Student: How does an antibody grip a surface dominated by charged and polar side chains, which water already serves well? That is the problem at this site on a bacterial antibiotic biosynthesis monooxygenase.

The target sequence is: MFAVIYRFKLKPQQEKSYQQYWRTIVNYFVKHRGAMGCCLHKGEDGLWLAYSRWPDKATRDAAWPGGQAPNENLPIEIKETIRKMQAIRQENQDLEQYDELCFDVVEDLLNFVDA

The starting antibody Fv is: VH: QVQLTESGPGLVAPSQSLSITCTVSGFSLTRSLVHWVRQPPGKGLEWLVVIRSSGRTYYNSALKSRLSISKDNSKSQVFLKMNSLQTDDTAMYYCARFGSSGYWGQGTTLTVSS VL: DIELTQSPATLSVTPGDSVSLSCRASQSNITPIHWYQQKSHESPRLLIKYDSRLDSGIPSRFSGSGSGTDFTLSINSVETEDFGMYFCQQRDNWQLTFGGGTKLEIK

Backbone model:
Amino acid sequence: MFAVIYRFKLKPQQEKSYQQYWRTIVNYFVKHRGAMGCCLHKGEDGLWLAYSRWPDKATRDAAWPGGQAPNENLPIEIKETIRKMQAIRQENQDLEQYDELCFDVVEDLLNFVDA
Amino acid sequence: QVQLTESGPGLVAPSQSLSITCTVSGFSLTRSLVHWVRQPPGKGLEWLVVIRSSGRTYYNSALKSRLSISKDNSKSQVFLKMNSLQTDDTAMYYCARFGSSGYWGQGTTLTVSS
Amino acid sequence: DIELTQSPATLSVTPGDSVSLSCRASQSNITPIHWYQQKSHESPRLLIKYDSRLDSGIPSRFSGSGSGTDFTLSINSVETEDFGMYFCQQRDNWQLTFGGGTKLEIK
Repeated sequence: MFAVIYRFKLKPQQEKSYQQYWRTIVNYFVKHRGAMGCCLHKGEDGLWLAYSRWPDKATRDAAWPGGQAPNENLPIEIKETIRKMQAIRQENQDLEQYDELCFDVVEDLLNFVDA
Repeated sequence: QVQLTESGPGLVAPSQSLSITCTVSGFSLTRSLVHWVRQPPGKGLEWLVVIRSSGRTYYNSALKSRLSISKDNSKSQVFLKMNSLQTDDTAMYYCARFGSSGYWGQGTTLTVSS
Repeated sequence: DIELTQSPATLSVTPGDSVSLSCRASQSNITPIHWYQQKSHESPRLLIKYDSRLDSGIPSRFSGSGSGTDFTLSINSVETEDFGMYFCQQRDNWQLTFGGGTKLEIK
């Protein structure tokens, strides 16, 4: 089990659109590219965190080859959604930059229970 | 105000090494990345390398064996080194930062000549 | 790797003409295109960011368009100050790719 954490800032007017793009992309990757899901978090200081799960590093690397799309056969709708998300990310990354963090999941005690 | 300023040796003999410095102000190297780009006389722009806030680097694959980049966050300086210079390394060398706008230094000319 | 091919290499025009400069990506990509102007002996200047947004202080006679692999910079009614080089640029996986450039020159 492999996890990737993304950190980034969003401007207030970008938040709704970013969530919509993120949802569209994550649903596609879960259905078609082996992703196990993602939790998107908003912190108190305007810092956002995305927690992403994959079966292993190789599956993640094959699905999302560093933002390049060699041998990639994504639907046009998904490519356009990624372009919109990347525009937001690139703008905010150049203002404040956060590296992705990669982890092996050692123990998973997450519990999804209805409140 | 975001500013980048390159400084380098100007003239270097073939087979020697280039060392050029980018001094930045108006932003922090702990939160932003810096690129190096060169432009041979009368030619287009060629990307060389980026150093990210974390210190992680990505190099132009054609030049990777000759390039190294480092930085000193406390001095707001980024350092580019290129080994085994040849006459076709003669160019204007820029450091640059991108994002909501594009910020370039004024460039520093390197001439590789005997 | 994504390559950016600009055409034509040179455009010779009279001030007042309208022109279009082409930038073609070697494959359909997922990152935005940016456009730079460079005048003789100057650093590049950002004109258009994220496919179609004007940078601050750029005249409205400039516009960017395109999607997929085909992107265009348009200049409506070229002025004498517009002559120079134009480059398209893309960032992917922290790496930059520049087009070869289009020279806009007086006829």

Tutor: It must replace the water it displaces with suitable partners and fit the little nonpolar surface available. All structures here are computed, and each change in binding is a model's prediction, not a measurement. H: and L: mark the heavy and light chains, numbered sequentially, and unprefixed residues are the target's.

Initially, the light chain lies along the helix from K79 to E91, while the heavy chain meets the acidic loop around D94, Q97 and D99. Each variant is made from the template, our best design so far.

Student: Take L:T31S with L:P32Y. The L:T31 backbone hydrogen-bonds to R83, and L:P32 rests against A87 and Q90. Is this variant predicted to bind less well than the template?

Tutor: Yes, it is predicted to bind much less well, with no reliable pose to inspect. Tyrosine may be too bulky against the helix, but the two changes cannot be separated.

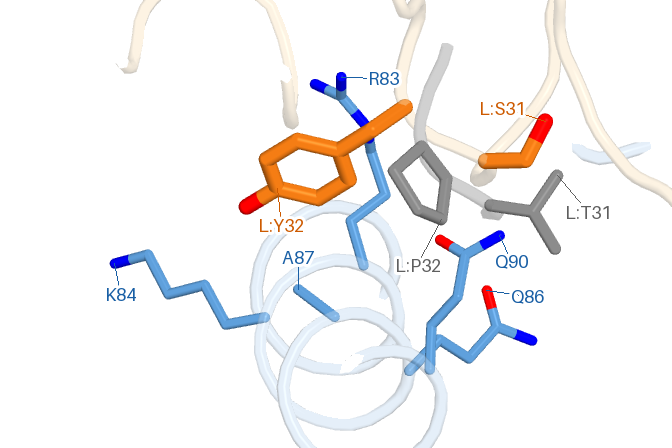
L:T31S and L:P32Y near R83, A87 and Q90, with old side chains gray, new ones orange and target residues blue. Dashes in these pictures mark polar contacts in a single prediction; some don't hold up in repeat predictions, and the text doesn't count them.

Student: What would you expect from L:P32T alone, at that same contact with A87 and Q90?

Tutor: The predicted binding is far weaker, again without a dependable pose. Even a small replacement fares badly, so bulk cannot be the whole story. Proline's ring probably both shapes CDR-L1 and supplies a compact nonpolar surface.

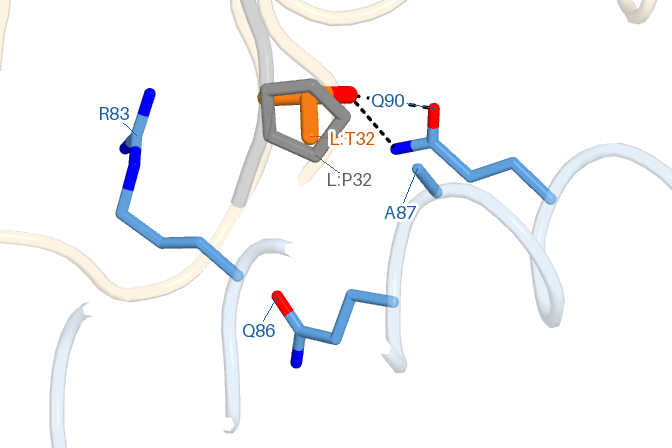
L:P32T beside Q86, A87 and Q90.

Student: H:S54 hydrogen-bonds to D99, and H:F98 only grazes D94. Rate H:S54D with H:F98D: helps, hurts or neutral?

Tutor: Predicted to hurt badly, leaving the placement uncertain. Both changes put a carboxylate near a target aspartate, so repulsion is plausible, though losing the aromatic ring could also matter.

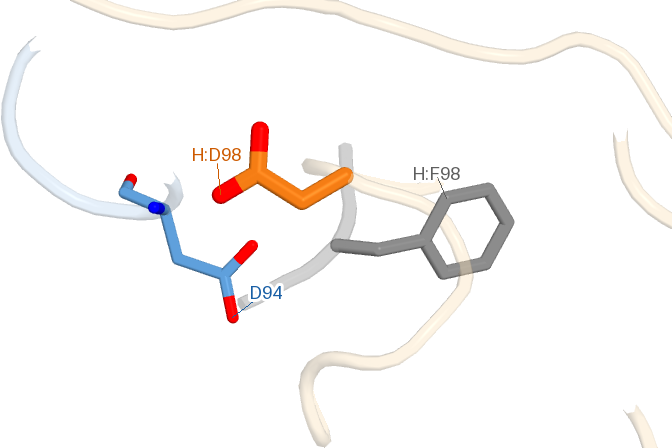
H:F98D near D94.

Student: H:S53 hydrogen-bonds to Q97 through backbone and side chain, and L:P32 still meets A87 and Q90. Does H:S53R with L:P32S hurt predicted binding?

Tutor: Yes, it is predicted to hurt severely, and no convincing complex emerges. Losing the proline might suffice, so this says little about the arginine.

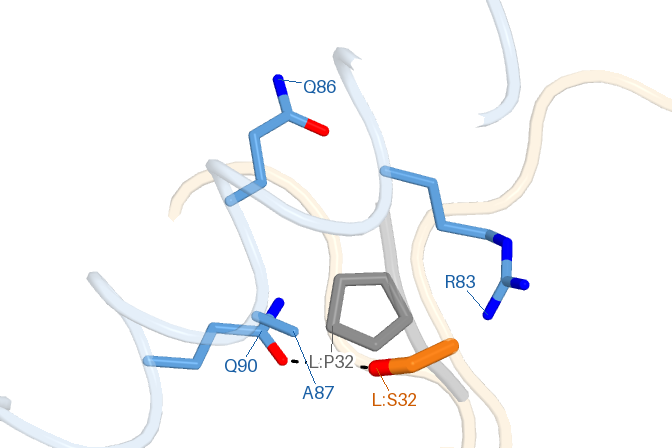
L:P32S beside Q86, A87 and Q90.

Student: H:G99 lightly touches Q90, E91 and D94, while L:N93 brushes G66 and Q68. True or false: H:G99R with L:N93Q is predicted to cost binding.

Tutor: True, a large loss is predicted, with no trustworthy pose. Arginine suits nearby acids in principle, but it may not fit where glycine sits. The glutamine could also contribute.

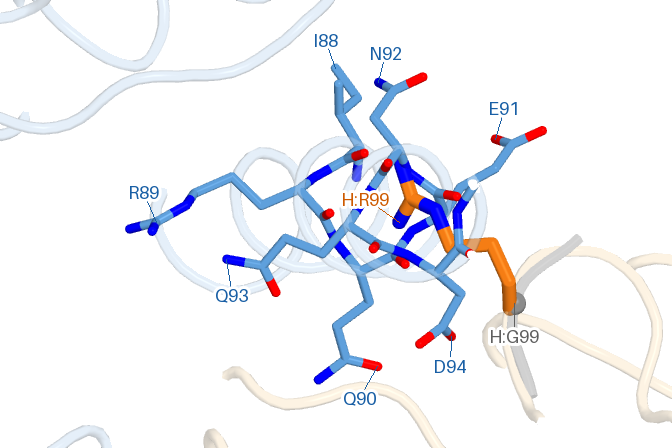
H:G99R laid onto the template's pose, near Q90, E91 and D94.

Student: Consider L:T31E with L:Y50R. L:T31 has its backbone bond to R83; L:Y50 lies against A87, Q90 and E91 and hydrogen-bonds to the E91 backbone. Would one anticipate a drop in predicted binding?

Tutor: Yes, a steep drop is predicted, and the model settles on no pose. The new charges look complementary to R83 and E91, but perhaps cannot make up for the tyrosine's broad contact. Neither change is isolated.

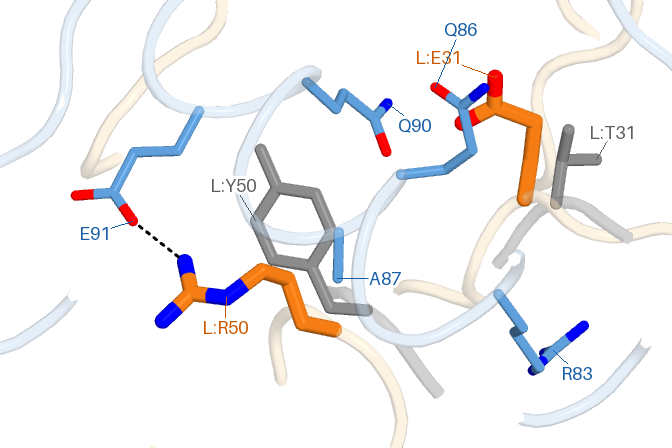
L:T31E and L:Y50R near R83, A87, Q90 and E91.

Student: H:R31 skims L95, E96 and Q97. L:R91 packs against Q90, hydrogen-bonds to Q90 and Q93, and forms a salt bridge with D94. What would you expect from H:R31K with L:R91W?

Tutor: Stronger binding is expected, so this becomes the template. H:K31 makes a backbone-to-backbone bond with E96. L:W91 gives up the salt bridge and the Q93 bond, but keeps its backbone bond to Q90 and lies against both glutamines. H:S100 also gains a backbone bond with E91. Glutamines can stack on an aromatic face, which may help, though neither change earns sole credit.

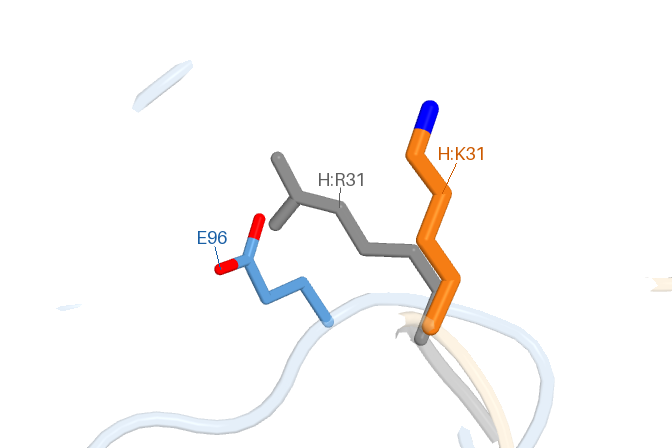
H:R31K near E96, with the old binder laid onto the new pose.

Student: Now H:R56 forms a salt bridge with D99, and L:P32 touches A87. Rate H:R56H with L:P32Y.

Tutor: Predicted to hurt greatly, with no reliable pose. Histidine is shorter and mostly uncharged, a poor substitute in a salt bridge, but replacing the proline could again explain the loss.

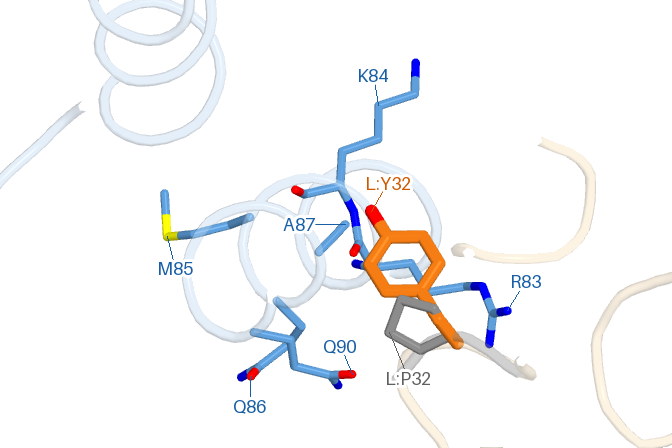
L:P32Y laid onto the template's pose, near R83, Q86, A87 and Q90.

Student: L:D92 makes only glancing contact with Q68. Does L:D92T hurt?

Tutor: Yes, predicted binding plainly falls, though less drastically, and the pose is uncertain. So faint a contact doesn't explain that; the aspartate might support the shape of CDR-L3.

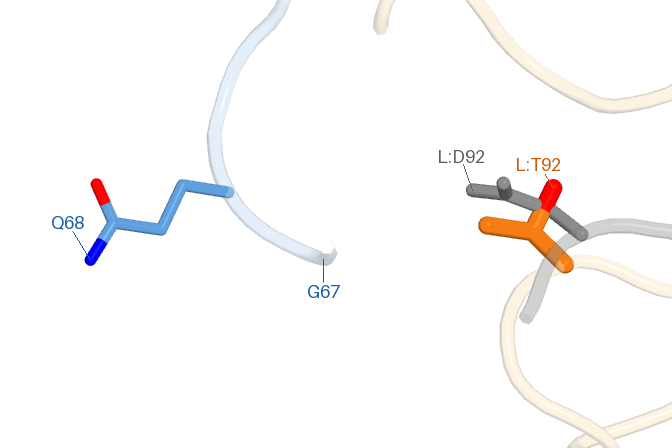
L:D92T near G67 and Q68.

Student: The L:N29 backbone bonds to R83, and L:I30 nestles against N71 and I82. True or false: L:N29L with L:I30L is predicted to cost binding.

Tutor: False; a large gain is predicted, and both leucines enter the template. L:L29 keeps the backbone bond, while L:L30 reaches P65, N71, L74, K79 and I82. L:P32 regains contact with Q90, and L:W91 adds a hydrogen bond to it. Leucine branches farther from the backbone than isoleucine and may fit this partly nonpolar hollow better, but the gain belongs to the pair.

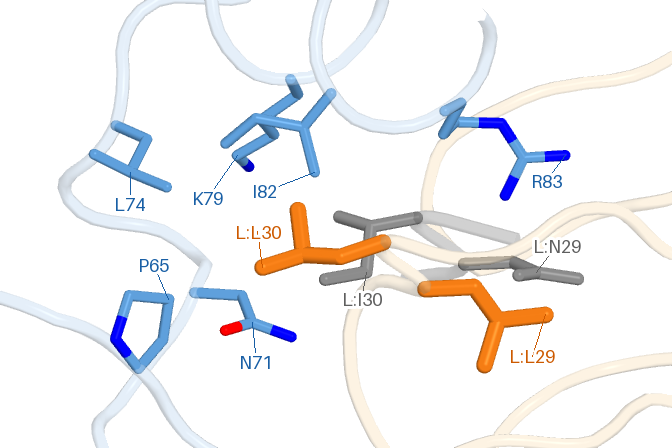
L:N29L and L:I30L among P65, N71, L74, K79, I82 and R83.

Student: H:R52 lies against Q97 and forms a salt bridge with D99; L:D51 forms one with R83. Is the variant with H:R52M and L:D51W expected to bind less well than the template?

Tutor: No, comparable binding is predicted, and the template stays. Both bridges go, as does the L:T31 backbone bond to R83. However, H:M52 still touches Q97, L:W51 covers R83 and A87, and H:K31 and H:S53 gain backbone bonds with Q97. These contacts may offset the lost ion pairs.

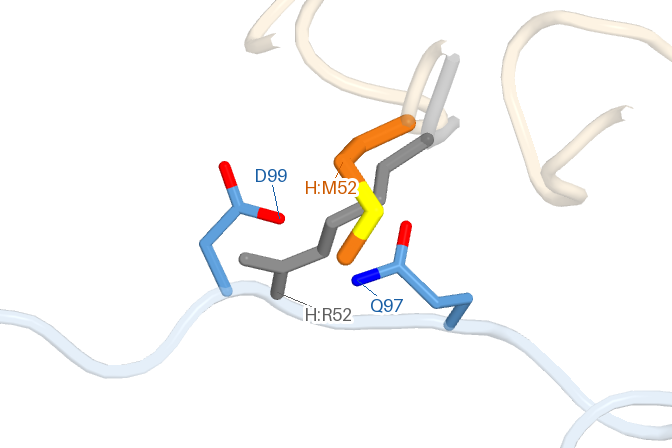
H:R52M near Q97 and D99, with the old binder laid onto the new pose.

Student: H:S32 now hardly touches D94, and L:L29 holds R83 through its backbone. What would you expect from H:S32I with L:L29T?

Tutor: Roughly unchanged binding is expected, so neither is kept. H:I32 merely brushes D94 and Q97. L:T29 retains the backbone bond and adds a side-chain bond to R83, while L:L30 loses P65. Asparagine, leucine and threonine all make that backbone contact, which suggests some freedom in the side chain.

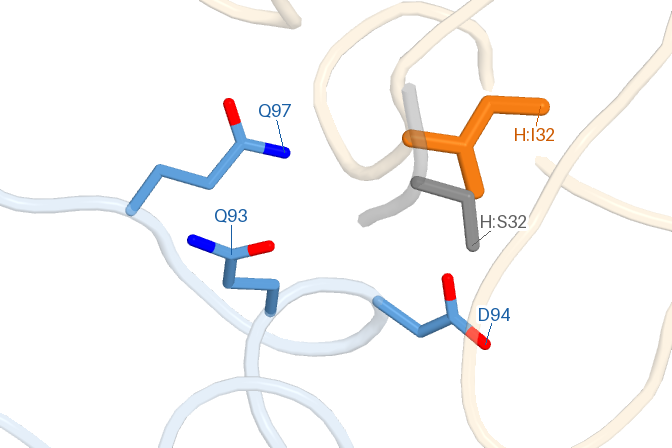
H:S32I near Q93, D94 and Q97.

Student: L:Q27 just reaches N71. Rate L:Q27N.

Tutor: Neutral, by prediction, and it is not carried forward. The shorter amide grazes E72 instead, and L:S28 loses a backbone bond to N71. This edge of the interface seems forgiving.

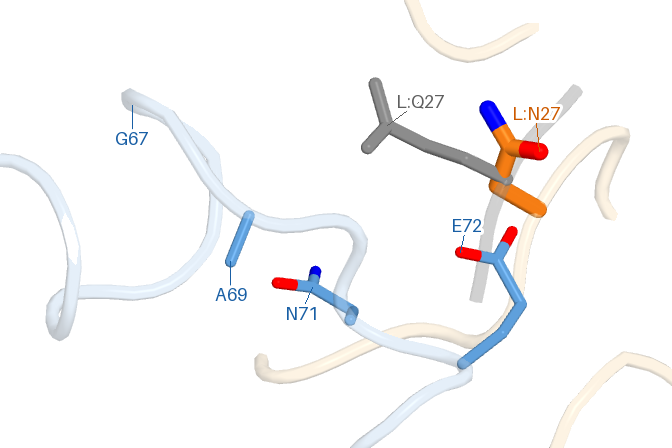
L:Q27N near N71 and E72.

Student: L:L30 sits among P65, N71, L74, K79 and I82, and L:W91 packs against Q90 and Q93, hydrogen-bonding to Q90. Does reverting both, with L:L30I and L:W91R, hurt?

Tutor: No, predicted binding is essentially unchanged, and the template stands. L:I30 retains only I82, but L:R91 recovers the D94 salt bridge. Elsewhere, H:K31 and H:S53 gain backbone bonds with Q97, while H:R56 loses its bridge to D99.

The effects may cancel, or the earlier gains may owe more to H:K31 and L:L29 than the contacts suggest. Either way, we cannot call L:L30 or L:W91 essential.

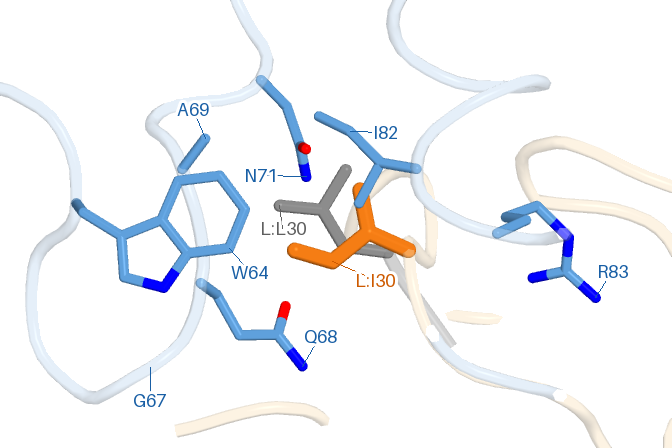
L:L30I near W64, N71, I82 and R83.

Student: H:F98 barely meets D94, and L:I33 barely meets R83. True or false: H:F98L with L:I33P is predicted to cost binding.

Tutor: True, a severe loss is predicted, with no dependable pose. Target contacts don't account for it. Proline removes a backbone hydrogen-bond donor and could distort CDR-L1, or the phenylalanine may support the antibody's own packing.

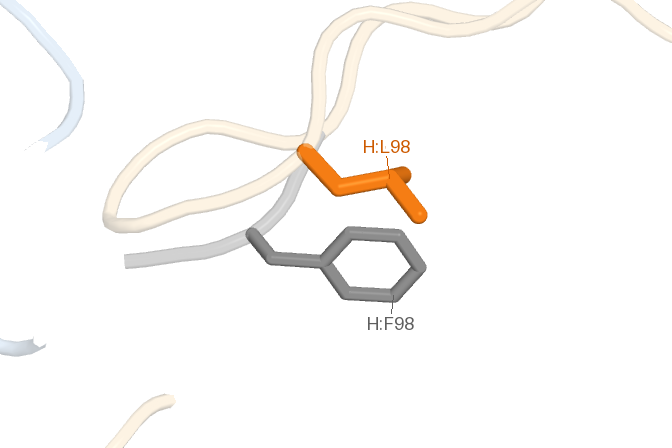
H:F98L, with no target residue close enough to be drawn.

Student: H:L33 has no consistent target contact in this template. Would one anticipate that H:L33H lowers predicted binding?

Tutor: No; better binding is predicted, and this becomes the template. H:H33 packs against Q97 and bonds to it through its own backbone. H:K31 gains a salt bridge with E96 and a backbone bond with Q97, although L:W91 loses a hydrogen bond to Q90 and L:W94 leaves Q97. Here a single change earns the credit. A flat, polar ring probably suits the glutamine better than leucine does, helping CDR-H1 settle along the loop.

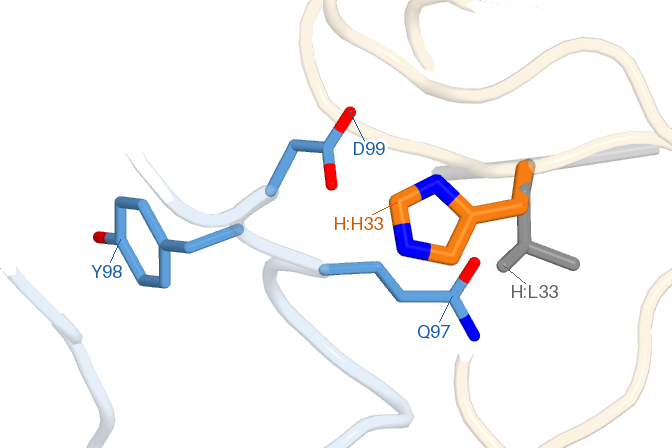
H:L33H near Q97, Y98 and D99, with the old binder laid onto the new pose.

Student: L:T31 bonds to R83 through its backbone and packs against Q86. What would you expect from L:T31V?

Tutor: About the same binding is expected, so threonine stays. Valine has a similar shape and keeps both contacts, suggesting that the hydroxyl is dispensable. The earlier serine and glutamate came with other changes, so their own effects remain unknown.

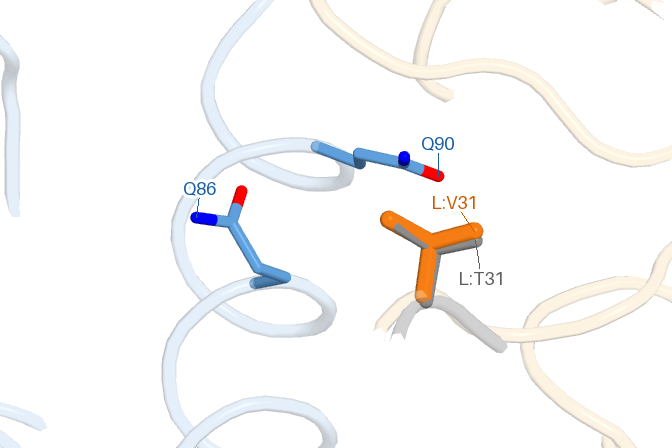
L:T31V beside Q86 and Q90.

Student: Which design comes out best overall?

Tutor: The one carrying H:R31K, H:L33H, L:N29L, L:I30L and L:R91W. It has a confidently modelled interface and is predicted to bind far better than the starting antibody.

Its sequence is: VH: QVQLTESGPGLVAPSQSLSITCTVSGFSLTKSHVHWVRQPPGKGLEWLVVIRSSGRTYYNSALKSRLSISKDNSKSQVFLKMNSLQTDDTAMYYCARFGSSGYWGQGTTLTVSS VL: DIELTQSPATLSVTPGDSVSLSCRASQSLLTPIHWYQQKSHESPRLLIKYDSRLDSGIPSRFSGSGSGTDFTLSINSVETEDFGMYFCQQWDNWQLTFGGGTKLEIK

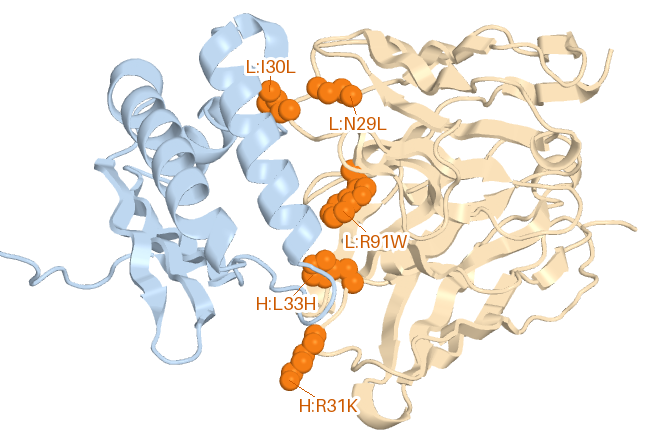
The whole final complex, with the target pale blue, the binder pale orange and side chains that differ from the start as orange spheres.

Student: So what does this target want from a binder?

Tutor: Along the helix, the predictions favor a well-shaped CDR-L1: proline at L:32 against Q86, A87 and Q90, backbone bonds from L:29 and L:31 to R83, threonine or valine at L:31, and an aliphatic side chain at L:30 toward I82. L:Y50 covers Q90 and E91, L:R53 pairs with E91, and either tryptophan or arginine can serve at L:91.

Along the acidic loop, they favor histidine at H:33 against Q97, supported by backbone bonds and by H:K31 beside E96. H:R52, H:S54 and H:R56 surround D99, while H:R97 and H:S100 meet D94. Some salt bridges, those of H:R52 and L:D51, appear exchangeable for packing.

The predictions argue most clearly against replacing L:P32, and also against L:D92T. On the less direct evidence of paired changes, avoid adding acids opposite D94 and D99, crowding H:G99, replacing H:F98 or L:Y50, or putting proline at L:33.